Nanobody mutations at a helical face of a HEPN domain protein

An aspartate stands among exposed leucines on one helical face of the target, a HEPN domain-containing protein from Saganbacteria, and this face is where our binder, a 116-residue nanobody, sits. Every structure and every verdict on binding here is computed, and none has been measured.

Target sequence: MNENDVKEWLMLATHDLDTAKLLIKEKGHADIIIYHLHQAIEKMLKALLIKADKPIEKTHFLDKLLTLALANYPSLSEISDLILAINLYLPKLRYPSGDKISFDEAVTTFDHFQTIEKVIRKLV

Starting nanobody: EVQLQASGGGLVQAGGSLRLSCAASRSIRDMPIMGWYRQAPGKQRELVASILPDGALIYPDSVKGRFAISRDNAENTVYLQMNSLKPEDTAVYYCNTIDKKYRKFWGQGTQVTVSS

In silico complex, binder last:
């Protein structure tokens, strides 16, 4: 386990979280708010994998990272549905889809993120 | 809004099988994530199985190889086939879904009791 690597991934996750908070305050674009929340969760899950002495997967898919993390952190089960829900946004965050993401969805996603963050921070 | 009704629980001997059903009040084609969770007394609710939009399946190690989730869009029903049951599988089992607007809906639980 490399404690400095864990701290660095958590710091990068915080940068994404702070960006999402600023965009919510300024009523920014919902897809970009959710993009940063998704990035924050990705980085926090990678921090858990490093803490468990597991290799880092080069992936943006939260379901894959969650599956790997559940092996060492079974309490993640309690927020798995929230992580999976945020993962469903991934195609809309990276590719044109024609679907609009509302600001209310971004706020809901932020509330889900806060619950996820609380669980993960207890494990790091 | 969707209503979910879980059924099929009961008492079963260790090594036995049960099939749980979760009937939805509307088309599950609009429910990209369907899942089963369980909660034993004094424990946190835990994931048992999820089925994703691309057909990928998620199982924690505790049930992998013994449990199988499936969906039947024509019947608006999600199933959990539970084989090789163990006393530690004793819990209230809940189904849930996440709709296209990312709202969560939970069914009522069904009790599964596995006797040794």
């Amino acid at each position: 386990m490399n404690e400095n690597d864990v701290k660095e991934w958590l710091m990068l996750a915080t940068h994404d979280l702070d960006t999402a908070k600023l965009l919510i305050k300024e009523k920014g674009h919902a897809d970009i708010i959710i993009y940063h929340l998704h990035q924050a969760i990705e980085k926090m899950l990678k921090a858990l994998l490093i803490k468990a002495d597991k290799p880092i997967e080069k992936t943006h898919f939260l379901d894959k990272l969650l599956t790997l993390a559940l092996a060492n952190y079974p309490s993640l089960s309690e927020i798995s549905d929230l992580i999976l829900a945020i993962n469903l946004y991934l195609p809309k965050l990276r590719y044109p889809s024609g679907d609009k993401i509302s600001f209310d969805e971004a706020v809901t996603t932020f509330d889900h993120f806060q619950t996820i963050e609380k669980v993960i921070r207890k494990l790091v | 809004e969707v209503q979910l009704q879980a059924s099929g629980g009961g008492l079963v001997q260790a090594g036995g099988s049960l099939r749980l059903s979760c009937a939805a009040s509307r088309s599950i084609r609009d429910m990209p994530i369907m899942g089963w969770y369980r909660q034993a007394p004094g424990k946190q609710r835990e994931l048992v199985a999820s089925i994703l939009p691309d057909g990928a399946l998620i199982y924690p190690d505790s049930v992998k190889g013994r449990f199988a989730i499936s969906r039947d869009n024509a019947e608006n029903t999600v199933y959990l086939q539970m084989n090789s049951l163990k006393p530690e599988d004793t819990a209230v089992y809940y189904c849930n879904t996440i709709d296209k607007k990312y709202r969560k809906f939970w069914g009522q639980g069904t009790q599964v009791t596995v006797s040794s």

Numbering runs sequentially along each chain, without an antibody scheme. The aspartate is the target's Asp81. At the start it forms a salt bridge with the binder's Lys104, and its backbone hydrogen-bonds to the binder's Tyr37. Further along the helix, target Leu84 and Leu88 lie against CDR1 and CDR2, while CDR3 reaches target Ala85, Leu88 and Tyr89. Each mutation is made in the nanobody, on the best design so far.

1. Ile58Tyr puts a phenol in place of a CDR2 isoleucine that packs on target Leu84. The prediction is that it renders the binder less potent than the starting design. The mutant has no reliable placement on the target, so I can only infer that a long, flat ring fits this spot less well than a compact aliphatic group.

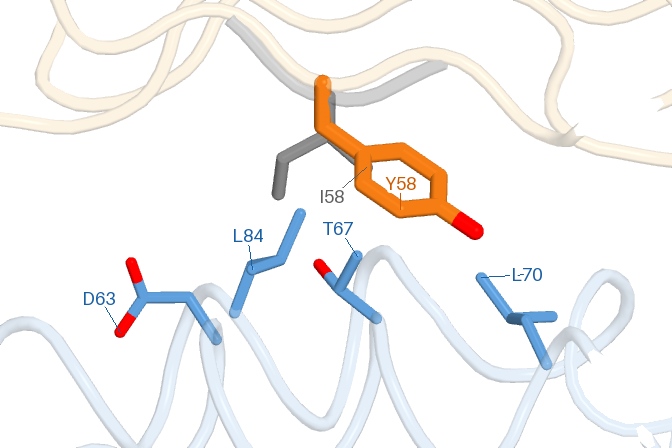
Ile58Tyr, laid onto the earlier design's pose, near target Asp63, Thr67, Leu70 and Leu84, with the old side chain gray, the new one orange and target residues blue. The close-ups each come from a single predicted structure, whose polar contacts are dashed; the discussion ignores those that don't recur across predictions.

2. Ile98Ser shortens a CDR3 residue that rests on target Asp81 and Ala85. Relative to the starting design, it makes a poorer predicted binder, with no trustworthy pose. A small hydroxyl side chain probably cannot replace the nonpolar bulk that covers this stretch of helix.

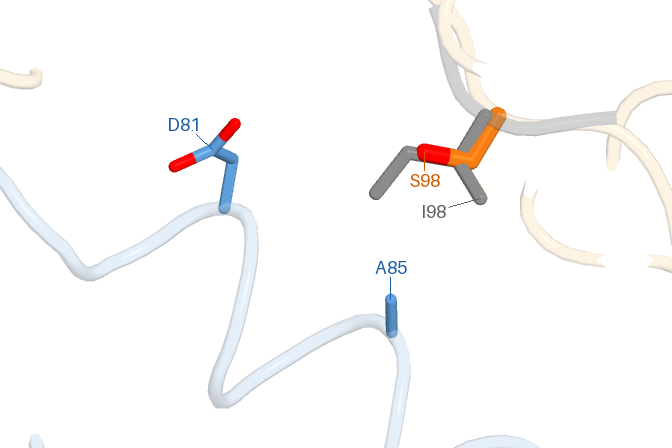
Ile98Ser with target Asp81 and Ala85.

3. Pro53Trp places the largest side chain in CDR2, where proline lies against target Leu88. Should it be adopted, the target is expected to be held more weakly. The model cannot settle on a complex, perhaps because an indole is too broad for the space beside that leucine.

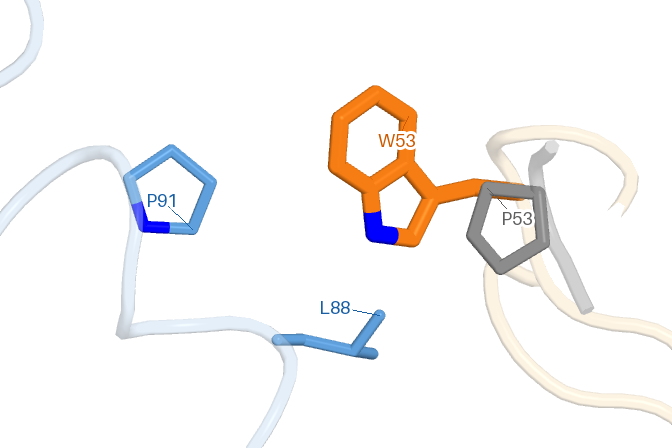
Pro53Trp with target Leu88 and Pro91.

4. Tyr102Leu removes a CDR3 ring that packs on target Leu88 and Tyr89. In the model, this leaves the binder about as potent as before. The leucine keeps target Tyr89, gives up Leu88 and reaches Thr108, Thr109 and His112, with a backbone hydrogen bond to the histidine. Binder Ile98 also picks up target Leu82. The loop seems to trade one set of contacts for a comparable one, and the tyrosine stays.

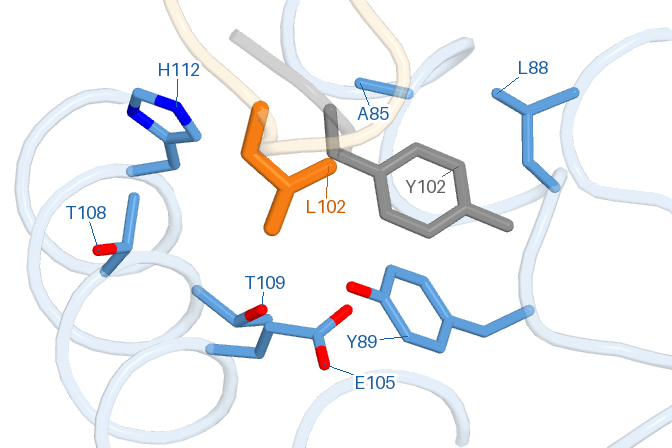
Tyr102Leu with target Leu88, Tyr89, Thr108, Thr109 and His112.

5. Pro53Tyr brings a smaller aromatic to the proline that meets target Leu88. Compared with the starting design, the mutant is computed to be a poorer binder, and its position on the target is uncertain. Tyrosine and tryptophan share a rigid, flat shape, which may be what this position rejects.

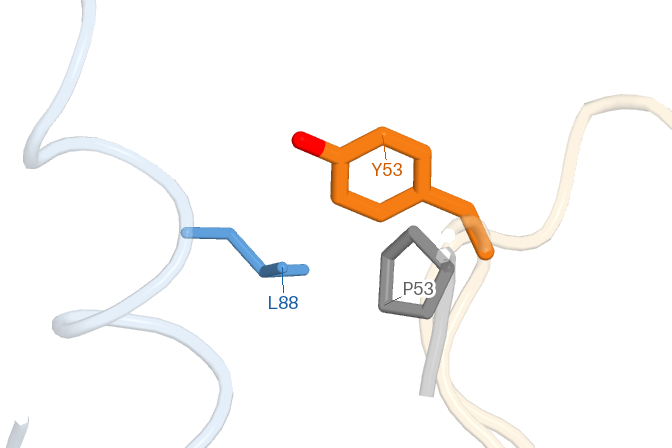
Pro53Tyr with target Leu88.

6. Ile58Gly deletes the side chain that leans on target Leu84. With this mutation, the predicted hold on the target weakens, and no dependable pose emerges. Glycine offers nothing to pack with and loosens the backbone, and either effect could be responsible.

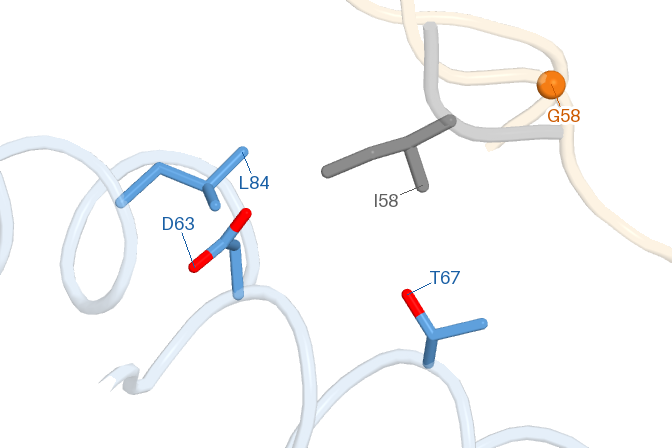
Ile58Gly with target Asp63, Thr67 and Leu84.

7. Ser50Gln lengthens a CDR2 residue that only grazes target Leu84. It is predicted to render the binder far less potent, and the complex is no longer well defined. My inference is that there is little room here, so a longer side chain gets in the way of its neighbours.

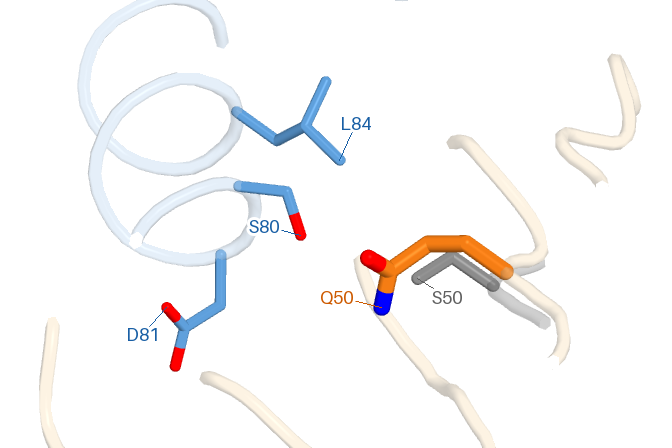
Ser50Gln with target Ser80, Asp81 and Leu84.

8. Leu52Phe enlarges a CDR2 leucine that touches target Asp63 and Leu84. Against the starting design, it makes a much poorer predicted binder, with no convincing pose. Both side chains are hydrophobic, so the likely difficulty is the size and flatness of the ring.

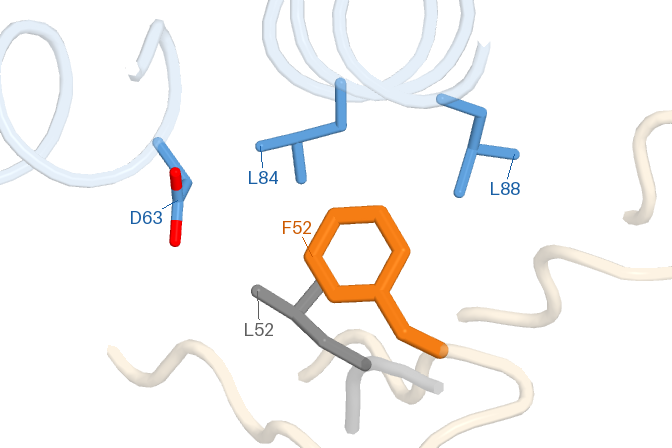
Leu52Phe with target Asp63, Leu84 and Leu88.

9. Ile58Thr keeps the branching of the isoleucine on target Leu84 but makes it shorter and more polar. Were it adopted, the model expects the target to be held more weakly. The pose is again unresolved. Taken with tyrosine and glycine, this suggests that the position needs a medium-sized, fully nonpolar side chain.

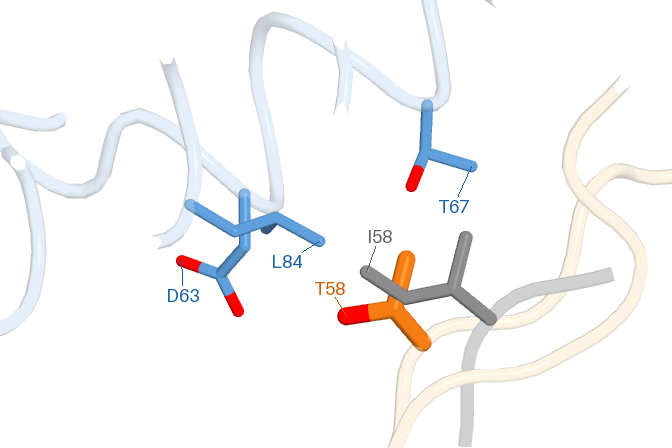
Ile58Thr with target Asp63, Thr67 and Leu84.

10. Ile33Leu moves the branch point of a CDR1 residue that spans target Leu84 and Leu88. The binder comes out about equally potent in the prediction. The leucine retains target Leu84 and lets go of Leu88, a loss that may be tolerable because other binder residues also cover Leu88. The isoleucine is kept.

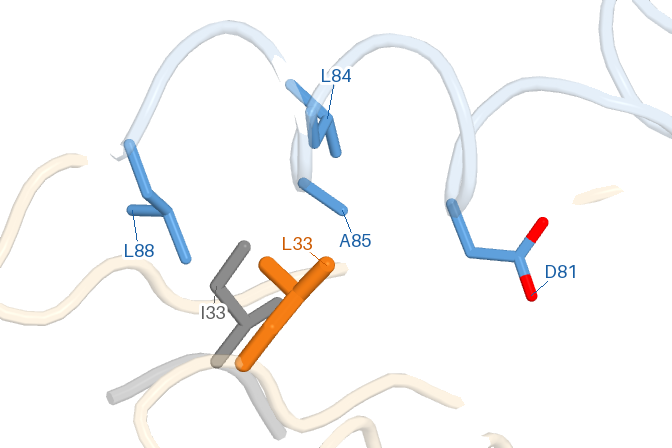
Ile33Leu with target Asp81, Leu84, Ala85 and Leu88.

11. Pro32Leu replaces the CDR1 proline that packs on target Leu88. Relative to the starting design, the result is a roughly equivalent predicted binder. The leucine reaches the same target residue, while binder Leu52 loses target Asp63 and binder Tyr102 loses target Leu88. The longer side chain finds no new partner, and the starting design remains the best so far.

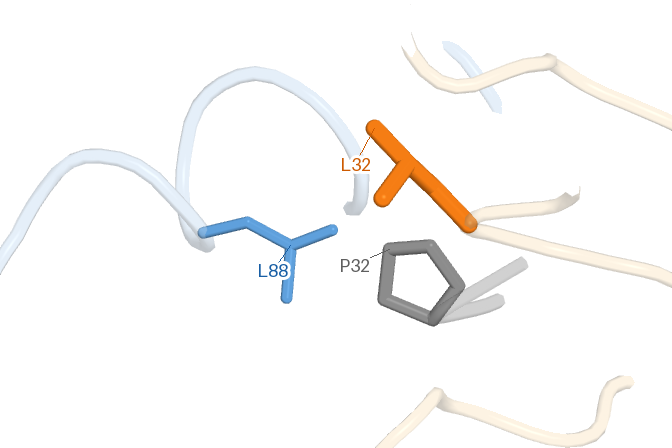
Pro32Leu with target Leu88.

12. Pro53Ile puts a branched aliphatic side chain where the proline meets target Leu88. With it in place, the target is predicted to be held far more tightly. The isoleucine packs on the same leucine, but its surroundings shift. Binder Ile33 gains target Ala85, binder Leu52 exchanges target Asp63 for Leu88, and binder Ile58 takes up Asp63. The binder also loses the Tyr37 hydrogen bond to target Asp81 and the Leu47 contact with target Ser77. Isoleucine plausibly nests against Leu88 as the aromatics could not, letting the loops reseat. This mutant becomes the best design so far.

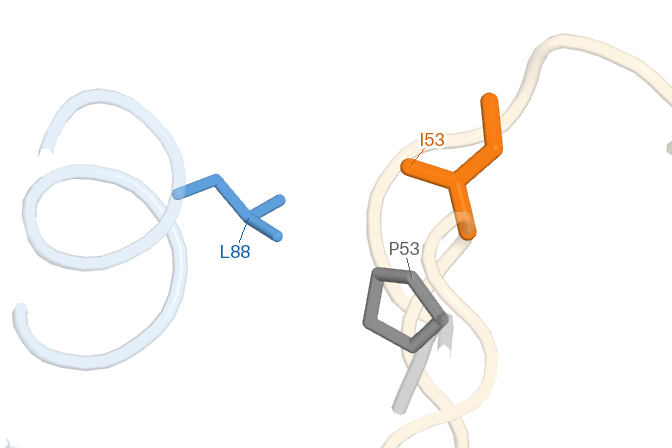
Pro53Ile with target Leu88.

13. Pro32Leu is now made alongside Ile53, in a design where the proline only brushes target Leu88. The calculation has it rendering the binder less potent than the best design so far. The leucine does pack on target Leu88, binder Ile98 gains target Leu82, and the backbone of binder Tyr102 hydrogen-bonds to target His112. However, binder Lys104 loses its packing on target Asp81 and its hydrogen bond to the backbone of target Glu78. Those losses may outweigh the gains, and they show how a mutation's effect can depend on its background. It is not carried forward.

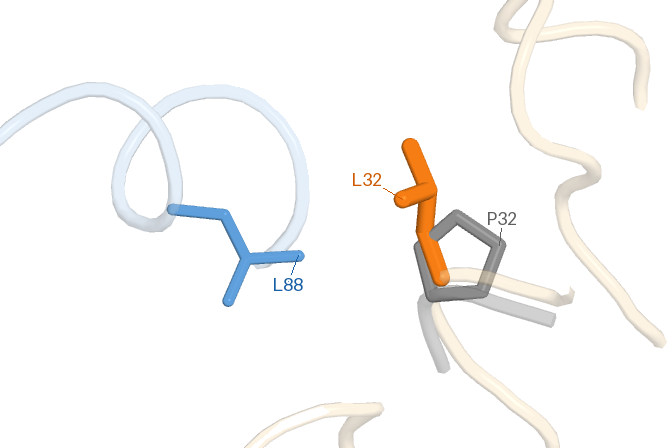
Pro32Leu with target Leu88.

14. Ile98Leu rearranges a CDR3 side chain that now packs only on target Asp81. Relative to the best design so far, it makes a better predicted binder. The leucine touches target Asp81 and Leu82, binder Leu47 regains target Ser77, and binder Leu52 packs on target Leu84. Moving the branch away from the backbone probably eases the fit while preserving the bulk that serine lacked. Leu98 joins Ile53 in the best design so far.

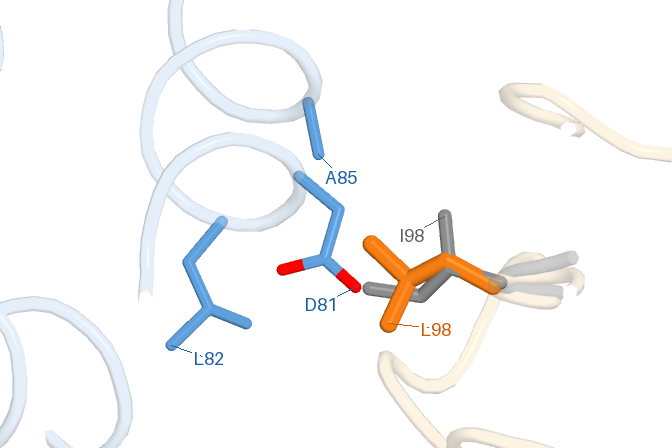
Ile98Leu with target Asp81, Leu82 and Ala85.

15. Asp54Gly removes a CDR2 side chain from the edge of target Leu88, on which the aspartate packs. Should it be adopted, the computed hold on the target becomes far weaker. The glycine makes no lasting contact. Binder Ile33 picks up target Leu88, but binder Ile53 loses it, and binder Leu52 and Leu98 come off target Leu84 and Leu82 respectively. Such spreading losses suggest that the aspartate helps shape the loop that presents Leu52 and Ile53, so it stays.

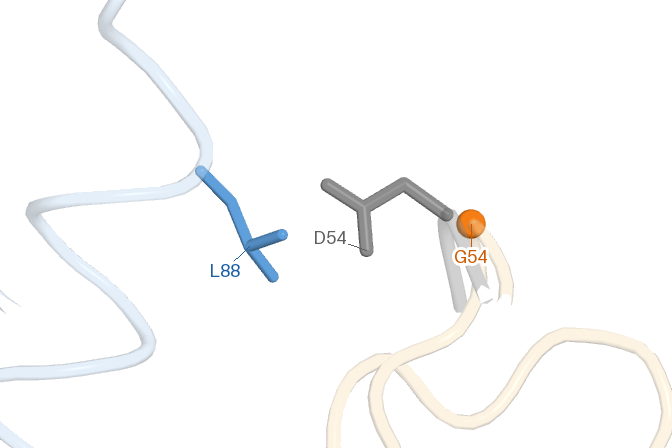
Asp54Gly with target Leu88.

16. Pro32Trp puts an indole at the CDR1 position where proline makes only glancing contact with target Leu88. It is predicted to render the binder more potent than the best design so far. The tryptophan lies across target Ala85, Leu88 and Tyr89. Binder Tyr37 gains a hydrogen bond to target Ser80 and binder Tyr102 packs on target Thr109, though binder Leu98 loses target Leu82. Alanine's small side chain presumably leaves a shallow hollow that a broad ring can cover, whereas leucine at position 32 reached only Leu88. Trp32 is carried forward.

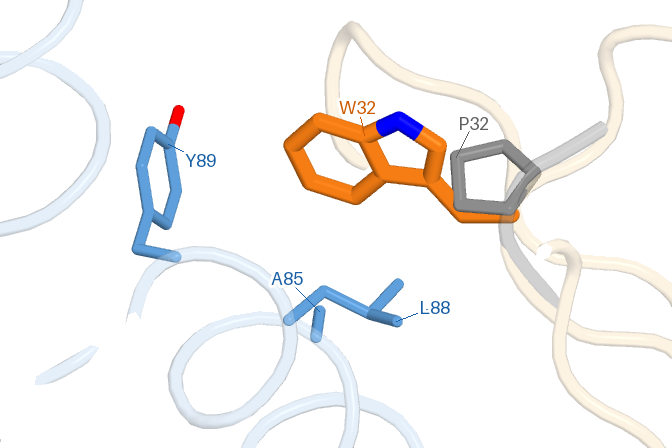
Pro32Trp with target Ala85, Leu88 and Tyr89.

17. Tyr102Phe takes the hydroxyl from a ring that now packs on target Ala85, Thr108, Thr109 and His112 and hydrogen-bonds to Thr109. Beside the best design so far, the mutant is a roughly equivalent binder in the model. Phenylalanine keeps target Ala85 and His112, adds Ile86 and leaves both threonines. The hydrogen bond therefore looks dispensable, in line with the earlier tolerance of leucine. The tyrosine is retained.

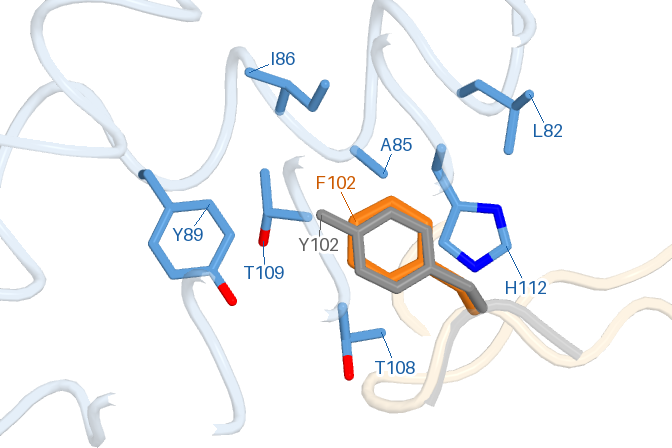
Tyr102Phe with target Ala85, Ile86, Thr108, Thr109 and His112.

18. Leu98Met substitutes a flexible, unbranched chain for the leucine on target Asp81. With this change, the target is expected to be held about equally tightly. Methionine keeps target Asp81 and restores the contact with Leu82 to no clear benefit, so that contact alone probably does not explain leucine's advantage over isoleucine. Leu98 stays.

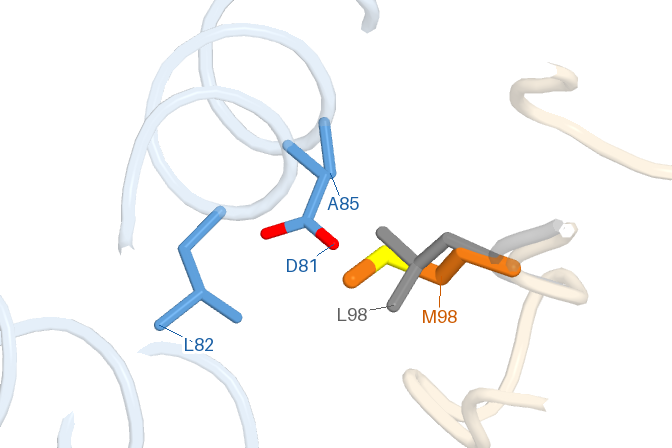
Leu98Met with target Asp81, Leu82 and Ala85.

19. Ser50Trp introduces a large ring where the serine scarcely reaches target Leu84. The model has it rendering the binder far less potent than the best design so far. The tryptophan packs on target Leu66, Ser80, Asp81 and Leu84, but the binder loses the hydrogen bonds from Tyr37 to target Ser80 and from the Leu47 backbone to target Ser77, along with Lys104's packing on target Leu82. As with glutamine, the added bulk seems to act as a wedge, here making its own contacts at its neighbours' expense.

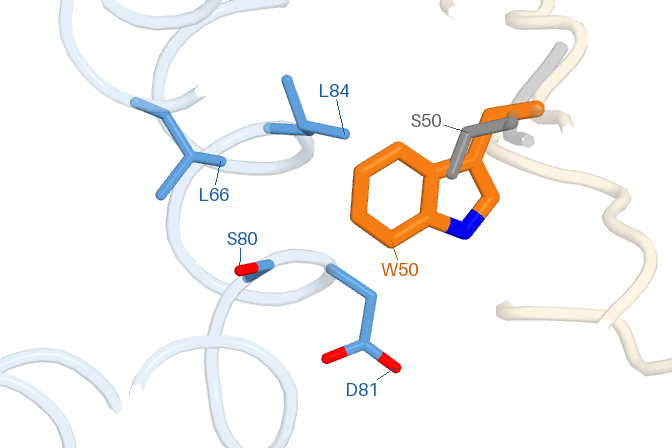
Ser50Trp with target Leu66, Ser80, Asp81 and Leu84.

The best design overall is mutant 16, which carries Pro53Ile, Ile98Leu and Pro32Trp. It is predicted to bind far better than the starting nanobody, and its interface is modelled with confidence.

Final nanobody: EVQLQASGGGLVQAGGSLRLSCAASRSIRDMWIMGWYRQAPGKQRELVASILIDGALIYPDSVKGRFAISRDNAENTVYLQMNSLKPEDTAVYYCNTLDKKYRKFWGQGTQVTVSS

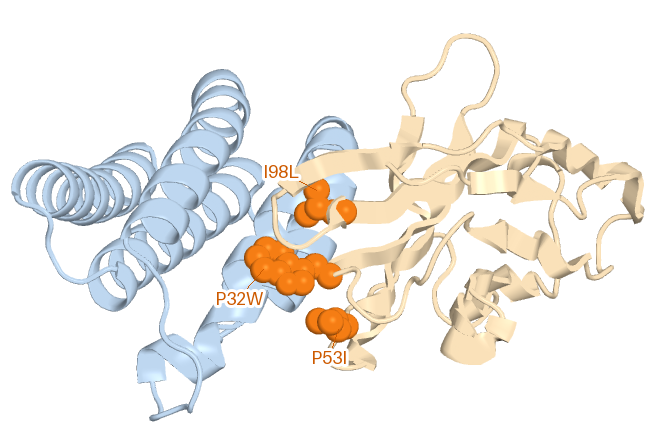
The final complex, with the target pale blue, the binder pale orange and the side chains that differ from the start as orange spheres.

The predictions favor a binder that wraps target Leu84 and Leu88 in medium-sized aliphatic side chains: leucine at binder position 52, isoleucine at 53 and 58, and either at 33. They favor a broad ring at 32, where tryptophan spans target Ala85, Leu88 and Tyr89, and leucine or methionine at 98, over target Asp81. Position 102 is more forgiving, with leucine and phenylalanine each matching tyrosine in the design where it was tried.

On the polar side, binder Lys104 pairs with target Asp81 and hydrogen-bonds to the backbone of target Glu78, while the framework residues Tyr37, Gln44 and Leu47 hydrogen-bond to target Ser80, Ser75 and Ser77 respectively. These binder positions are never mutated, so their individual worth is untested.

The predictions disfavor aromatics at binder positions 52, 53 and 58, small or polar replacements at 58 and 98, glycine in place of Asp54, and bulk in place of Ser50. In these models, extra size pays where it covers open target surface, and tends to cost where it crowds the residues already gathered around target Leu84 and Leu88.